Client: The target is a DUF4279 domain-containing protein from Cyanobacteriota: MESEIYAYFQLVGMEFDPDDVTAKVGIKPTEIWRIGDLITSRGTRRHKQNGWSVYSQVENSIYLEDYVKSVLEQLQPGWQSLVELCKRYDAEISCVIYYRSGSVPAIHFDRYLVEMAHQLNAEIDVDFYVLPEEISAA

The starting nanobody, numbered sequentially along its chain, is: QWQLVESGGGLVQAGGSLRLSCTASGFILRHRIVGWYRQTAGNEREWVAFIFFRSLIVYADSVKGRFTISRDNAKNTVYLQMNSLKPEDTAVYYCATARVKDPSDLSWGQGTPVTVSS

Predicted starting complex, target first:
């Protein structure tokens, strides 16, 4: 089985400082960016919003839920503060699957995940890429 | 300001080996897809190898068994070990990276030339 699964939480908005988000929620983010940061090193596009994100830490699971739950567990220490921030800014739980061969990974969200996403006012996004065709087209 | 810097290119005889390095500064490669492309004069860049965030690795058919991509997150560096080099491997080699969500949104290094003489 040759696939990789990623999940992350992302908060984006115009009027926050990512360092203030960190201070309010007490969680070290995986990545942050600020308005005006270059999106790619050779492009001209720049971020139009500030961002704060936390990536899953699970390895070697074939279940998308494990990656999302890893993200949610990392967010628990600051949950109430994060919920309040998510009322003001755009929250997303992003899932990414890269598939090469074998059984296709299942996409399943149990009632707990749905409830937690609801509390965060978060959209859920799932991108599915088939290799190598997606890479070779790039 | 962030950049990718390739190194390790040069002139080598057919059958020889080179090890290319790609080091990022100003950002962290750990959570990114990293790959190598190569380009000959007058042609589009073609992909060579990708290493994903954990262990998924993809090689172009033309280099399978000869090239090995690897990652050292502590050094913020990805390597391409090139063995059994052929004159057809002569190209400028570029390191490229993308976020996992946007694999076609590539950031590039400046390139490192490799020449394989017969």
């Amino acid at each position: 089985m040759e696939s990789e699964i990623y999940a992350y939480f992302q908060l984006v908005g115009m009027e926050f400082d990512p360092d203030d988000v960190t201070a309010k929620v007490g969680i070290k983010p995986t990545e942050i960016w600020r308005i005006g940061d270059l999106i790619t090193s050779r492009g001209t596009r720049r971020h139009k919003q500030n961002g704060w994100s936390v990536y899953s830490q699970v390895e070697n699971s074939i279940y998308l839920e494990d990656y999302v739950k890893s993200v949610l567990e990392q967010l628990q220490p600051g949950w109430q503060s994060l919920v309040e921030l998510c009322k003001r800014y755009d929250a997303e739980i992003s899932c990414v699957i890269y598939y090469r061969s074998g059984s296709v990974p299942a996409i399943h969200f149990d009632r707990y995940l749905v409830e937690m996403a609801h509390q965060l006012n978060a959209e859920i996004d799932v991108d599915f890429y088939v290799l190598p065709e997606e890479i070779s087209a790039a | 300001q962030w950049q990718l810097v390739e190194s390790g290119g040069g002139l080598v005889q057919a059958g020889g080996s080179l090890r290319l390095s790609c080091t990022a500064s100003g950002f962290i490669l750990r959570h990114r897809i990293v790959g190598w492309y190569r380009q000959t004069a007058g042609n589009e860049r073609e992909w060579v190898a990708f290493i994903f965030f954990r262990s998924l690795i993809v090689y172009a058919d033309s280099v399978k068994g000869r090239f090995t991509i690897s990652r050292d997150n502590a050094k913020n560096t990805v390597y391409l070990q090139m063995n059994s080099l052929k004159p057809e491997d002569t190209a400028v080699y570029y390191c490229a990276t993308a976020r996992v969500k946007d694999p076609s949104d590539l950031s590039w290094g400046q390139g490192t030339p490799v020449t394989v003489s017969s």

Consultant: All structures and effects on binding here are computed rather than measured, so they may be mistaken.

Client: What does R54E do in the binder's CDR2?

Consultant: It is predicted to impair binding severely. R54 lies against target E59 and hydrogen-bonds to E4 and Y67, whereas the variant has no reliable placement. Glutamate may be repelled by this acidic patch.

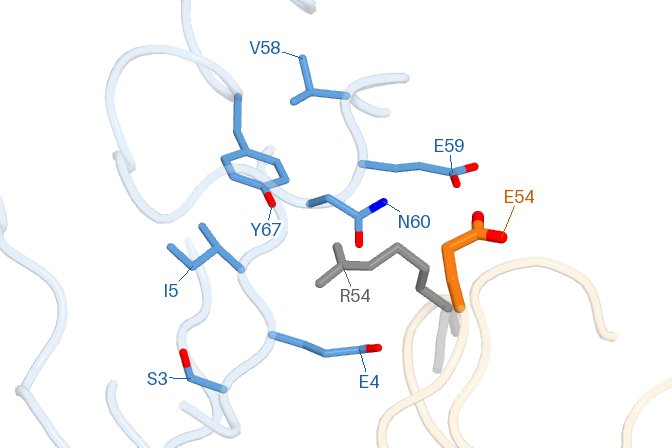
R54E overlaid on the earlier pose near target E4, E59 and Y67, with the old side chain gray, the new orange and the target blue. Throughout, dashed lines are the polar contacts of just the one model drawn; the description keeps to bonds found in a majority of the models.

Client: And F53G/V58Y, in the same loop?

Consultant: The calculation strongly disfavors the pair. Binder F53 rests on target Y6 and forms a backbone hydrogen bond with it, while V58 grazes target R100. With no dependable complex for the variant, this design cannot apportion the blame.

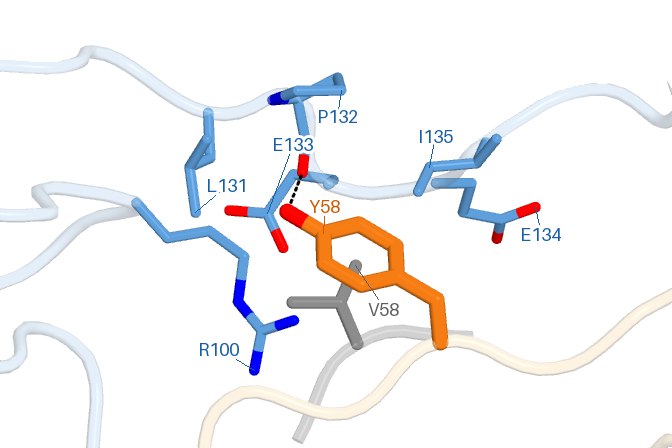
V58Y near target R100, L131 and I135.

Client: What about H31F in CDR1?

Consultant: It is predicted to improve binding and joins the parent sequence. Both rings sit against target T30 and Y55, but the more hydrophobic phenylalanine probably suits that surface better. Binder R30 also gains a hydrogen bond to target Q57, although R54 loses its bonds to target E4 and Y67.

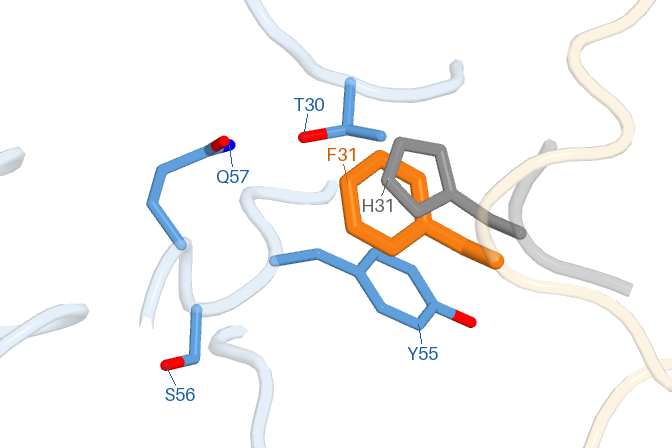
H31F beside target T30, Y55 and Q57.

Client: How does F52L in CDR2 fare?

Consultant: It is predicted to be deleterious. Phenylalanine touches target E4, Y98 and L131, and leucine keeps only Y98. The broad ring apparently spans a surface that a smaller, branched side chain cannot.

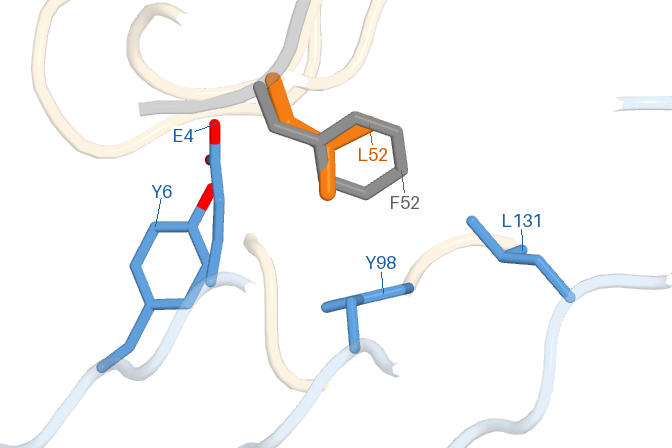
F52L among target E4, Y98 and L131.

Client: Take V100I/S107R in CDR3.

Consultant: This design is disfavored by the calculation. Isoleucine keeps valine's contacts with target Y6, V96 and Y98, but arginine gives up serine's hydrogen bond to the backbone of target S41. Binder P103 also leaves target Y98, and binder R45 approaches the similarly charged target R42. Either replacement could be responsible.

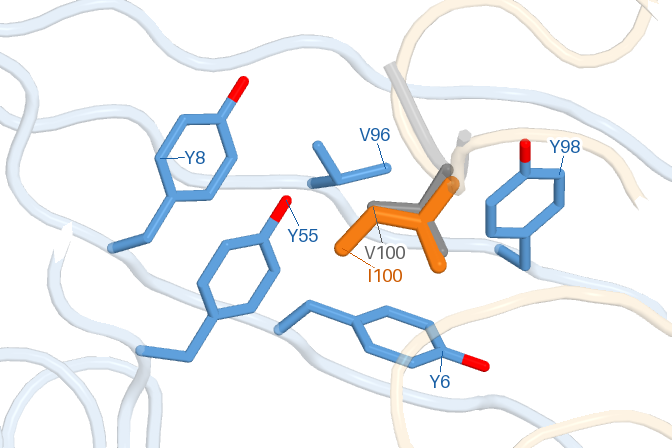
V100I near target Y6, V96 and Y98.

Client: What of R30Y/S55N, across CDR1 and CDR2?

Consultant: Together they are predicted to impair binding greatly. In the parent sequence, R30 hydrogen-bonds to target Q57 and forms a salt bridge with E59, while S55 makes a backbone hydrogen bond to target E4. Losing the charge pair may matter, but no trustworthy pose emerges and the two effects cannot be separated.

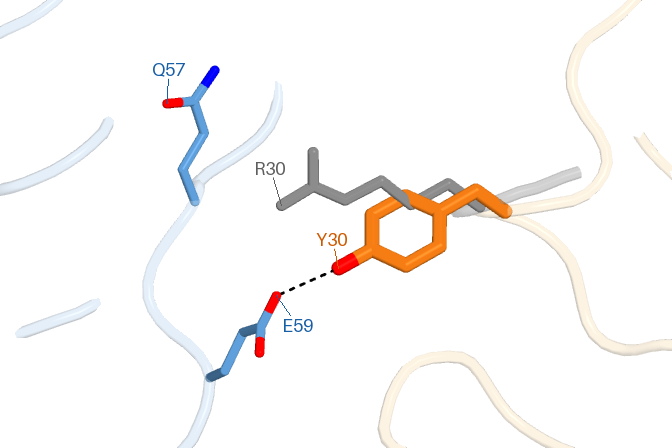
R30Y beside target Q57 and E59.

Client: Back in CDR1, what does F31L do?

Consultant: The calculation disfavors it. Leucine still touches target T30 and Y55, and adds E31. However, binder R30 loses target Q57 and E59, and binder V100 loses target V96. The aromatic ring may help position the surrounding loops.

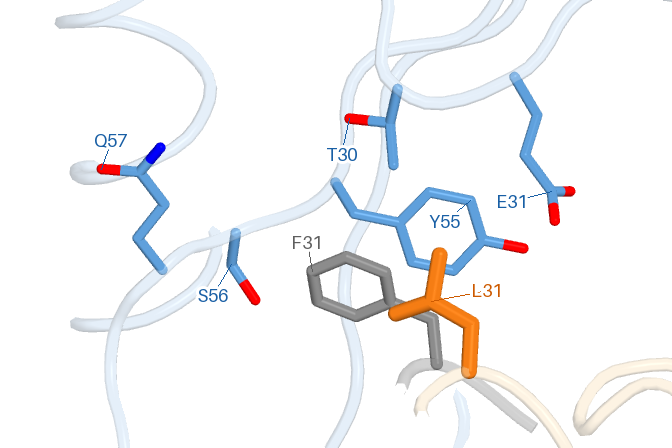
F31L near target T30, E31 and Y55.

Client: And R54P/V100P, in CDR2 and CDR3?

Consultant: The pair is predicted to be beneficial, and both enter the parent sequence. Position 54 trades a salt bridge with target E59 for packing against E4 and E59. P100 preserves valine's contacts with target Y6, V96 and Y98 and adds Y55. Elsewhere, binder F53 stops packing against target Y6. Proline restricts the backbone and may steady these loops, though neither replacement can be credited alone.

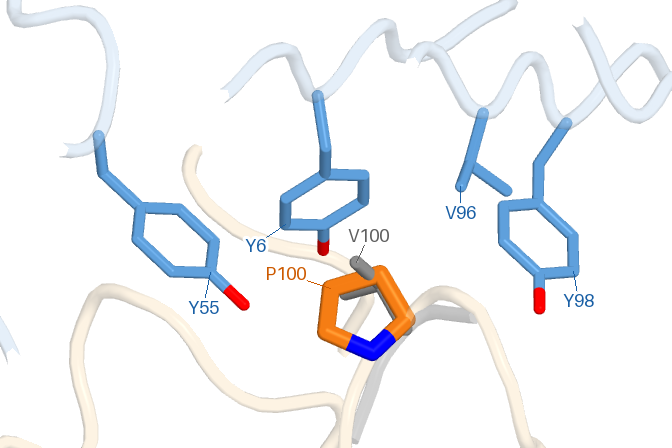
V100P among target Y6, Y55, V96 and Y98.

Client: What happens with a larger CDR2 ring, F52W?

Consultant: It is predicted to be highly deleterious. Phenylalanine fits against target E4, Y98 and L131, but the tryptophan design cannot be placed with confidence. Its ring may be too bulky for the space.

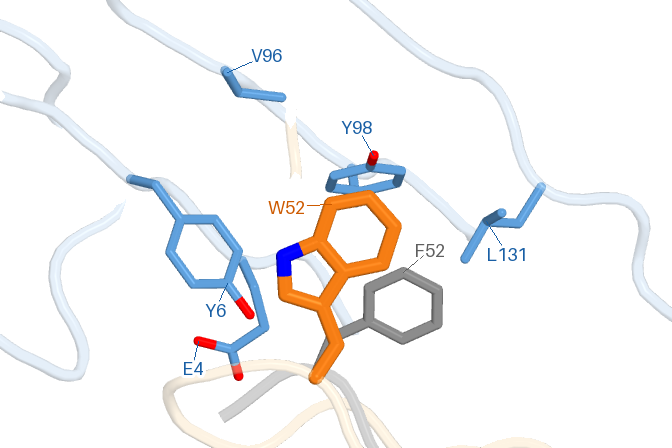
F52W overlaid on the earlier pose near target E4, Y98 and L131.

Client: And reversing a CDR1 charge with R30E?

Consultant: That is predicted to impair binding. Arginine hydrogen-bonds to the side chain and backbone of target Q57 and pairs with E59. Glutamate loses these links and puts a negative charge beside E59, which probably repels it.

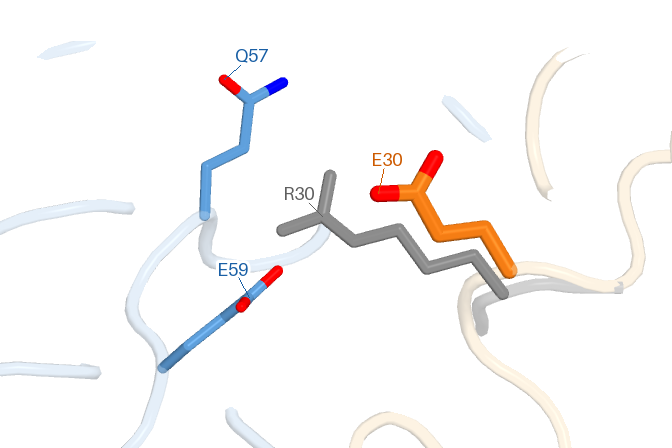
R30E beside target Q57 and E59.

Client: How about F52Y in CDR2?

Consultant: It is strongly disfavored by the calculation, leaving no credible pose. Tyrosine adds only a hydroxyl, so the site phenylalanine occupies against target E4, Y98 and L131 may lack room or a suitable partner for that group.

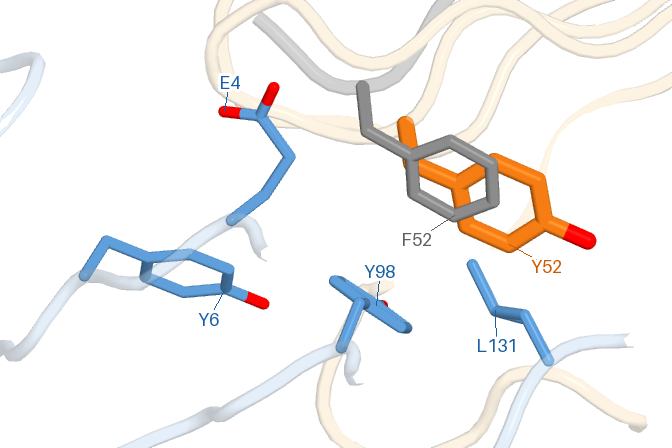
F52Y among target E4, Y98 and L131.

Client: What does the neighboring F53G do by itself?

Consultant: It is predicted to improve binding and is carried forward. In this parent sequence the ring no longer packs against target Y6, and glycine retains the backbone hydrogen bond to that residue. Binder K101 gains a salt bridge with target E92, while S55 and L56 lose backbone bonds to target E4. Glycine may ease the turn beside binder P54. The earlier F53G/V58Y result could therefore reflect either V58Y or the different background.

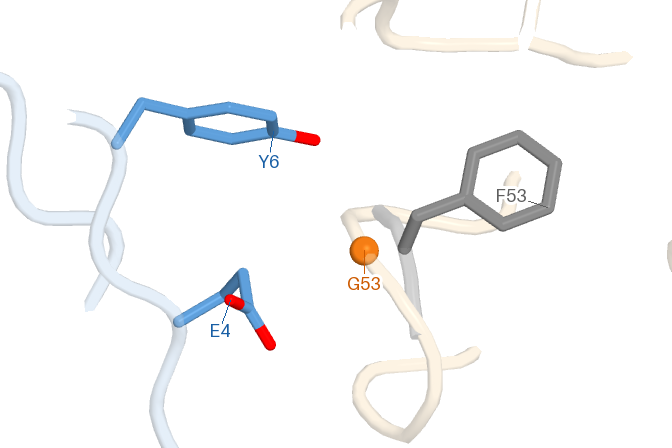
F53G near target E4 and Y6.

Client: Further along CDR2, what about L56H?

Consultant: Binding is predicted to be badly impaired. Leucine nestles against target E2, S3, E4, Y98 and R100. A rigid, polar histidine may fit poorly there, though the variant's placement is too uncertain to tell.

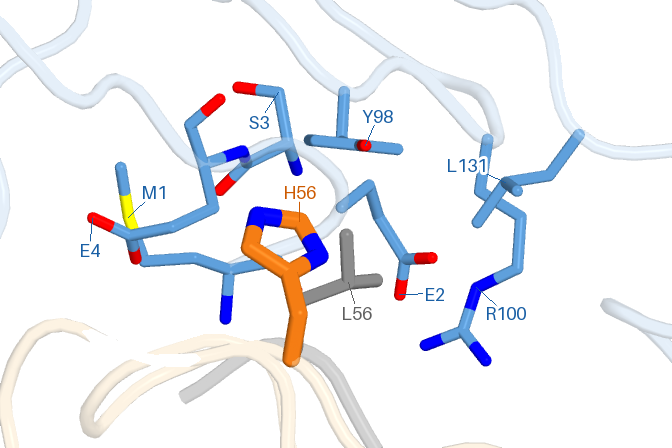
L56H overlaid on the earlier pose near target E2, E4, Y98 and R100.

Client: And F52Y/G53L in that loop?

Consultant: The calculation heavily disfavors this design and gives no reliable complex. In the parent sequence, F52 touches target E4, Y98 and L131, and G53 bonds through its backbone to target Y6. F52Y alone has a similar outcome, so leucine's effect is unknown.

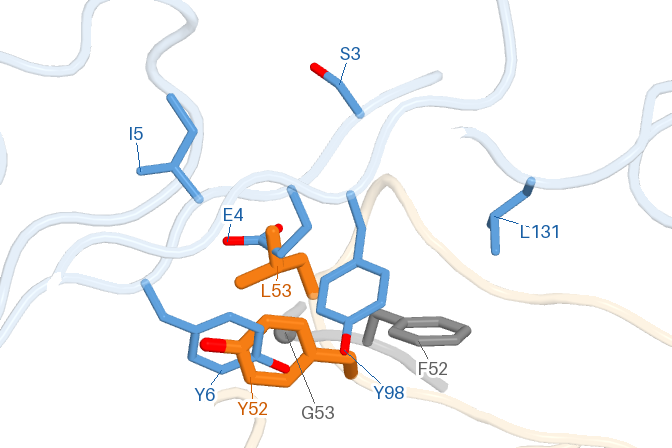
F52Y/G53L overlaid on the earlier pose near target E4, Y6, Y98 and L131.

Client: What does P103S do in CDR3?

Consultant: It is predicted to be very deleterious, with no convincing pose. Proline lies against target Y98 and Y129. Serine probably sacrifices both a nonpolar surface suited to those rings and some loop rigidity.

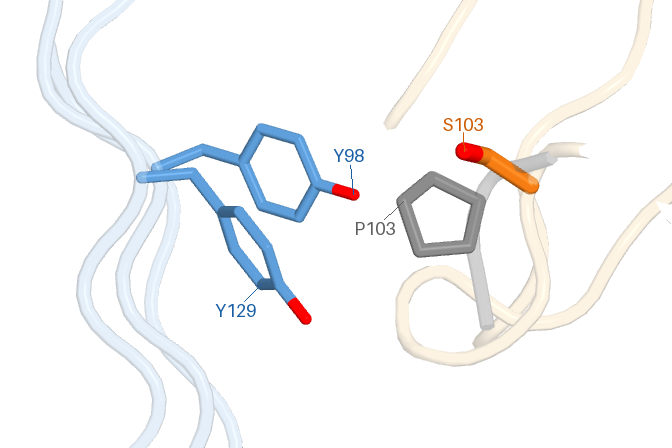
P103S beside target Y98 and Y129.

Client: How does S55A in CDR2 compare?

Consultant: It is predicted to be neutral, so the parent sequence keeps serine. Serine rests on target M1, while alanine only brushes M1 through E4 and N60. The backbone bond to target Y6 shifts from binder G53 to F52. The hydroxyl seems to contribute little.

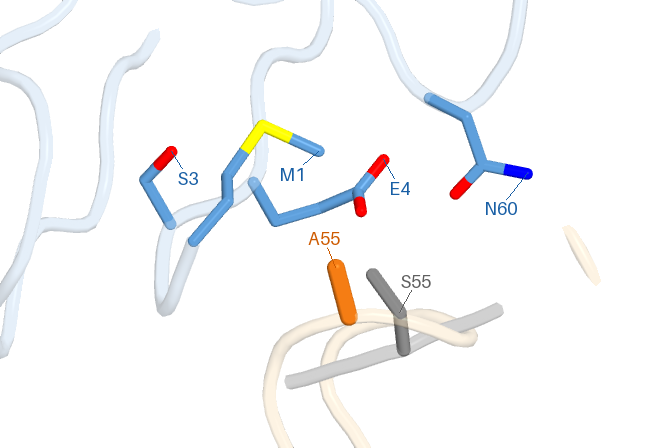
S55A near target M1, S3, E4 and N60.

Client: What about F52E, also in CDR2?

Consultant: It is predicted to impair binding sharply, and its placement is unresolved. Glutamate removes the ring lying against target Y98 and L131 and would bring a negative charge near E4, both plausible costs.

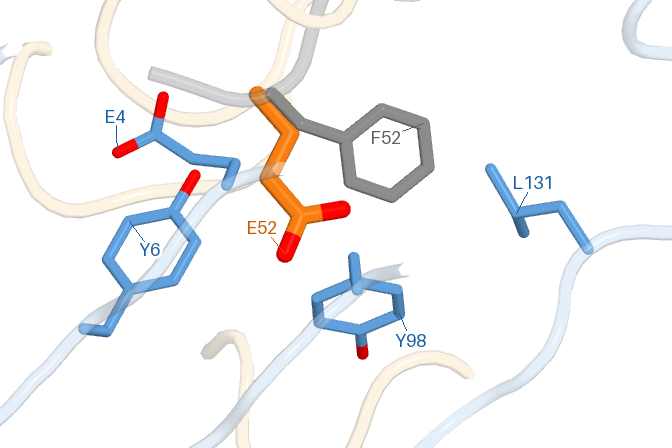
F52E overlaid on the earlier pose near target E4, Y98 and L131.

Client: And R30T/S107L, in CDR1 and CDR3?

Consultant: This pair is strongly disfavored by the calculation. Threonine is short and uncharged, so it is unlikely to match arginine's links to target Q57 and E59. Leucine lacks the hydroxyl with which serine bonds to the backbone of target S41. No dependable structure results, and either loss could contribute.

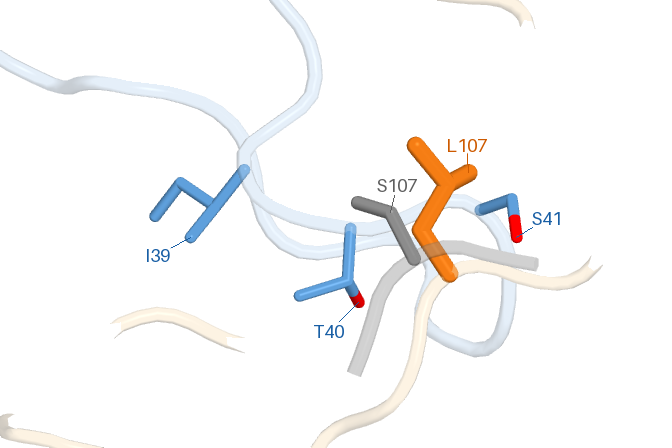
S107L beside target I39, T40 and S41.

Client: Which design comes out best overall?

Consultant: H31F/F53G/R54P/V100P is predicted to improve binding greatly over the start, with a confidently modelled interface. Its sequence is: QWQLVESGGGLVQAGGSLRLSCTASGFILRFRIVGWYRQTAGNEREWVAFIFGPSLIVYADSVKGRFTISRDNAKNTVYLQMNSLKPEDTAVYYCATARPKDPSDLSWGQGTPVTVSS

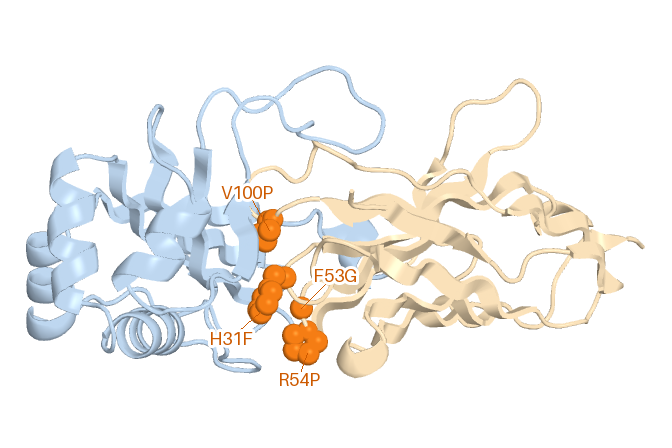
The final complex, with the target pale blue, the binder pale orange and H31F/F53G/R54P/V100P as orange spheres.

Client: What does this target want from a binder?

Consultant: The predictions favor closely fitting nonpolar side chains: binder F52 against target Y98 and L131, L56 against the target's N-terminal stretch and Y98, P103 against target Y98 and Y129, and F31 against target T30 and Y55. They also favor prolines at binder positions 54 and 100, assessed only together, and glycine at 53 in their company.

Acidic target patches appear to suit positive partners, with binder R30 meeting E59. The model likewise pairs binder R32 and R99 with target E31, and binder K101 with target E92, D125 and D127, although no replacement probes those pairs. Binder S107 offers a hydroxyl to the backbone of target S41, but its individual value is uncertain.

The predictions argue against glutamate at binder positions 30, 52 or 54, histidine at 56, serine at 103 and leucine at 31. Position 52 looks especially selective, with leucine, tryptophan and even tyrosine all disfavored relative to phenylalanine.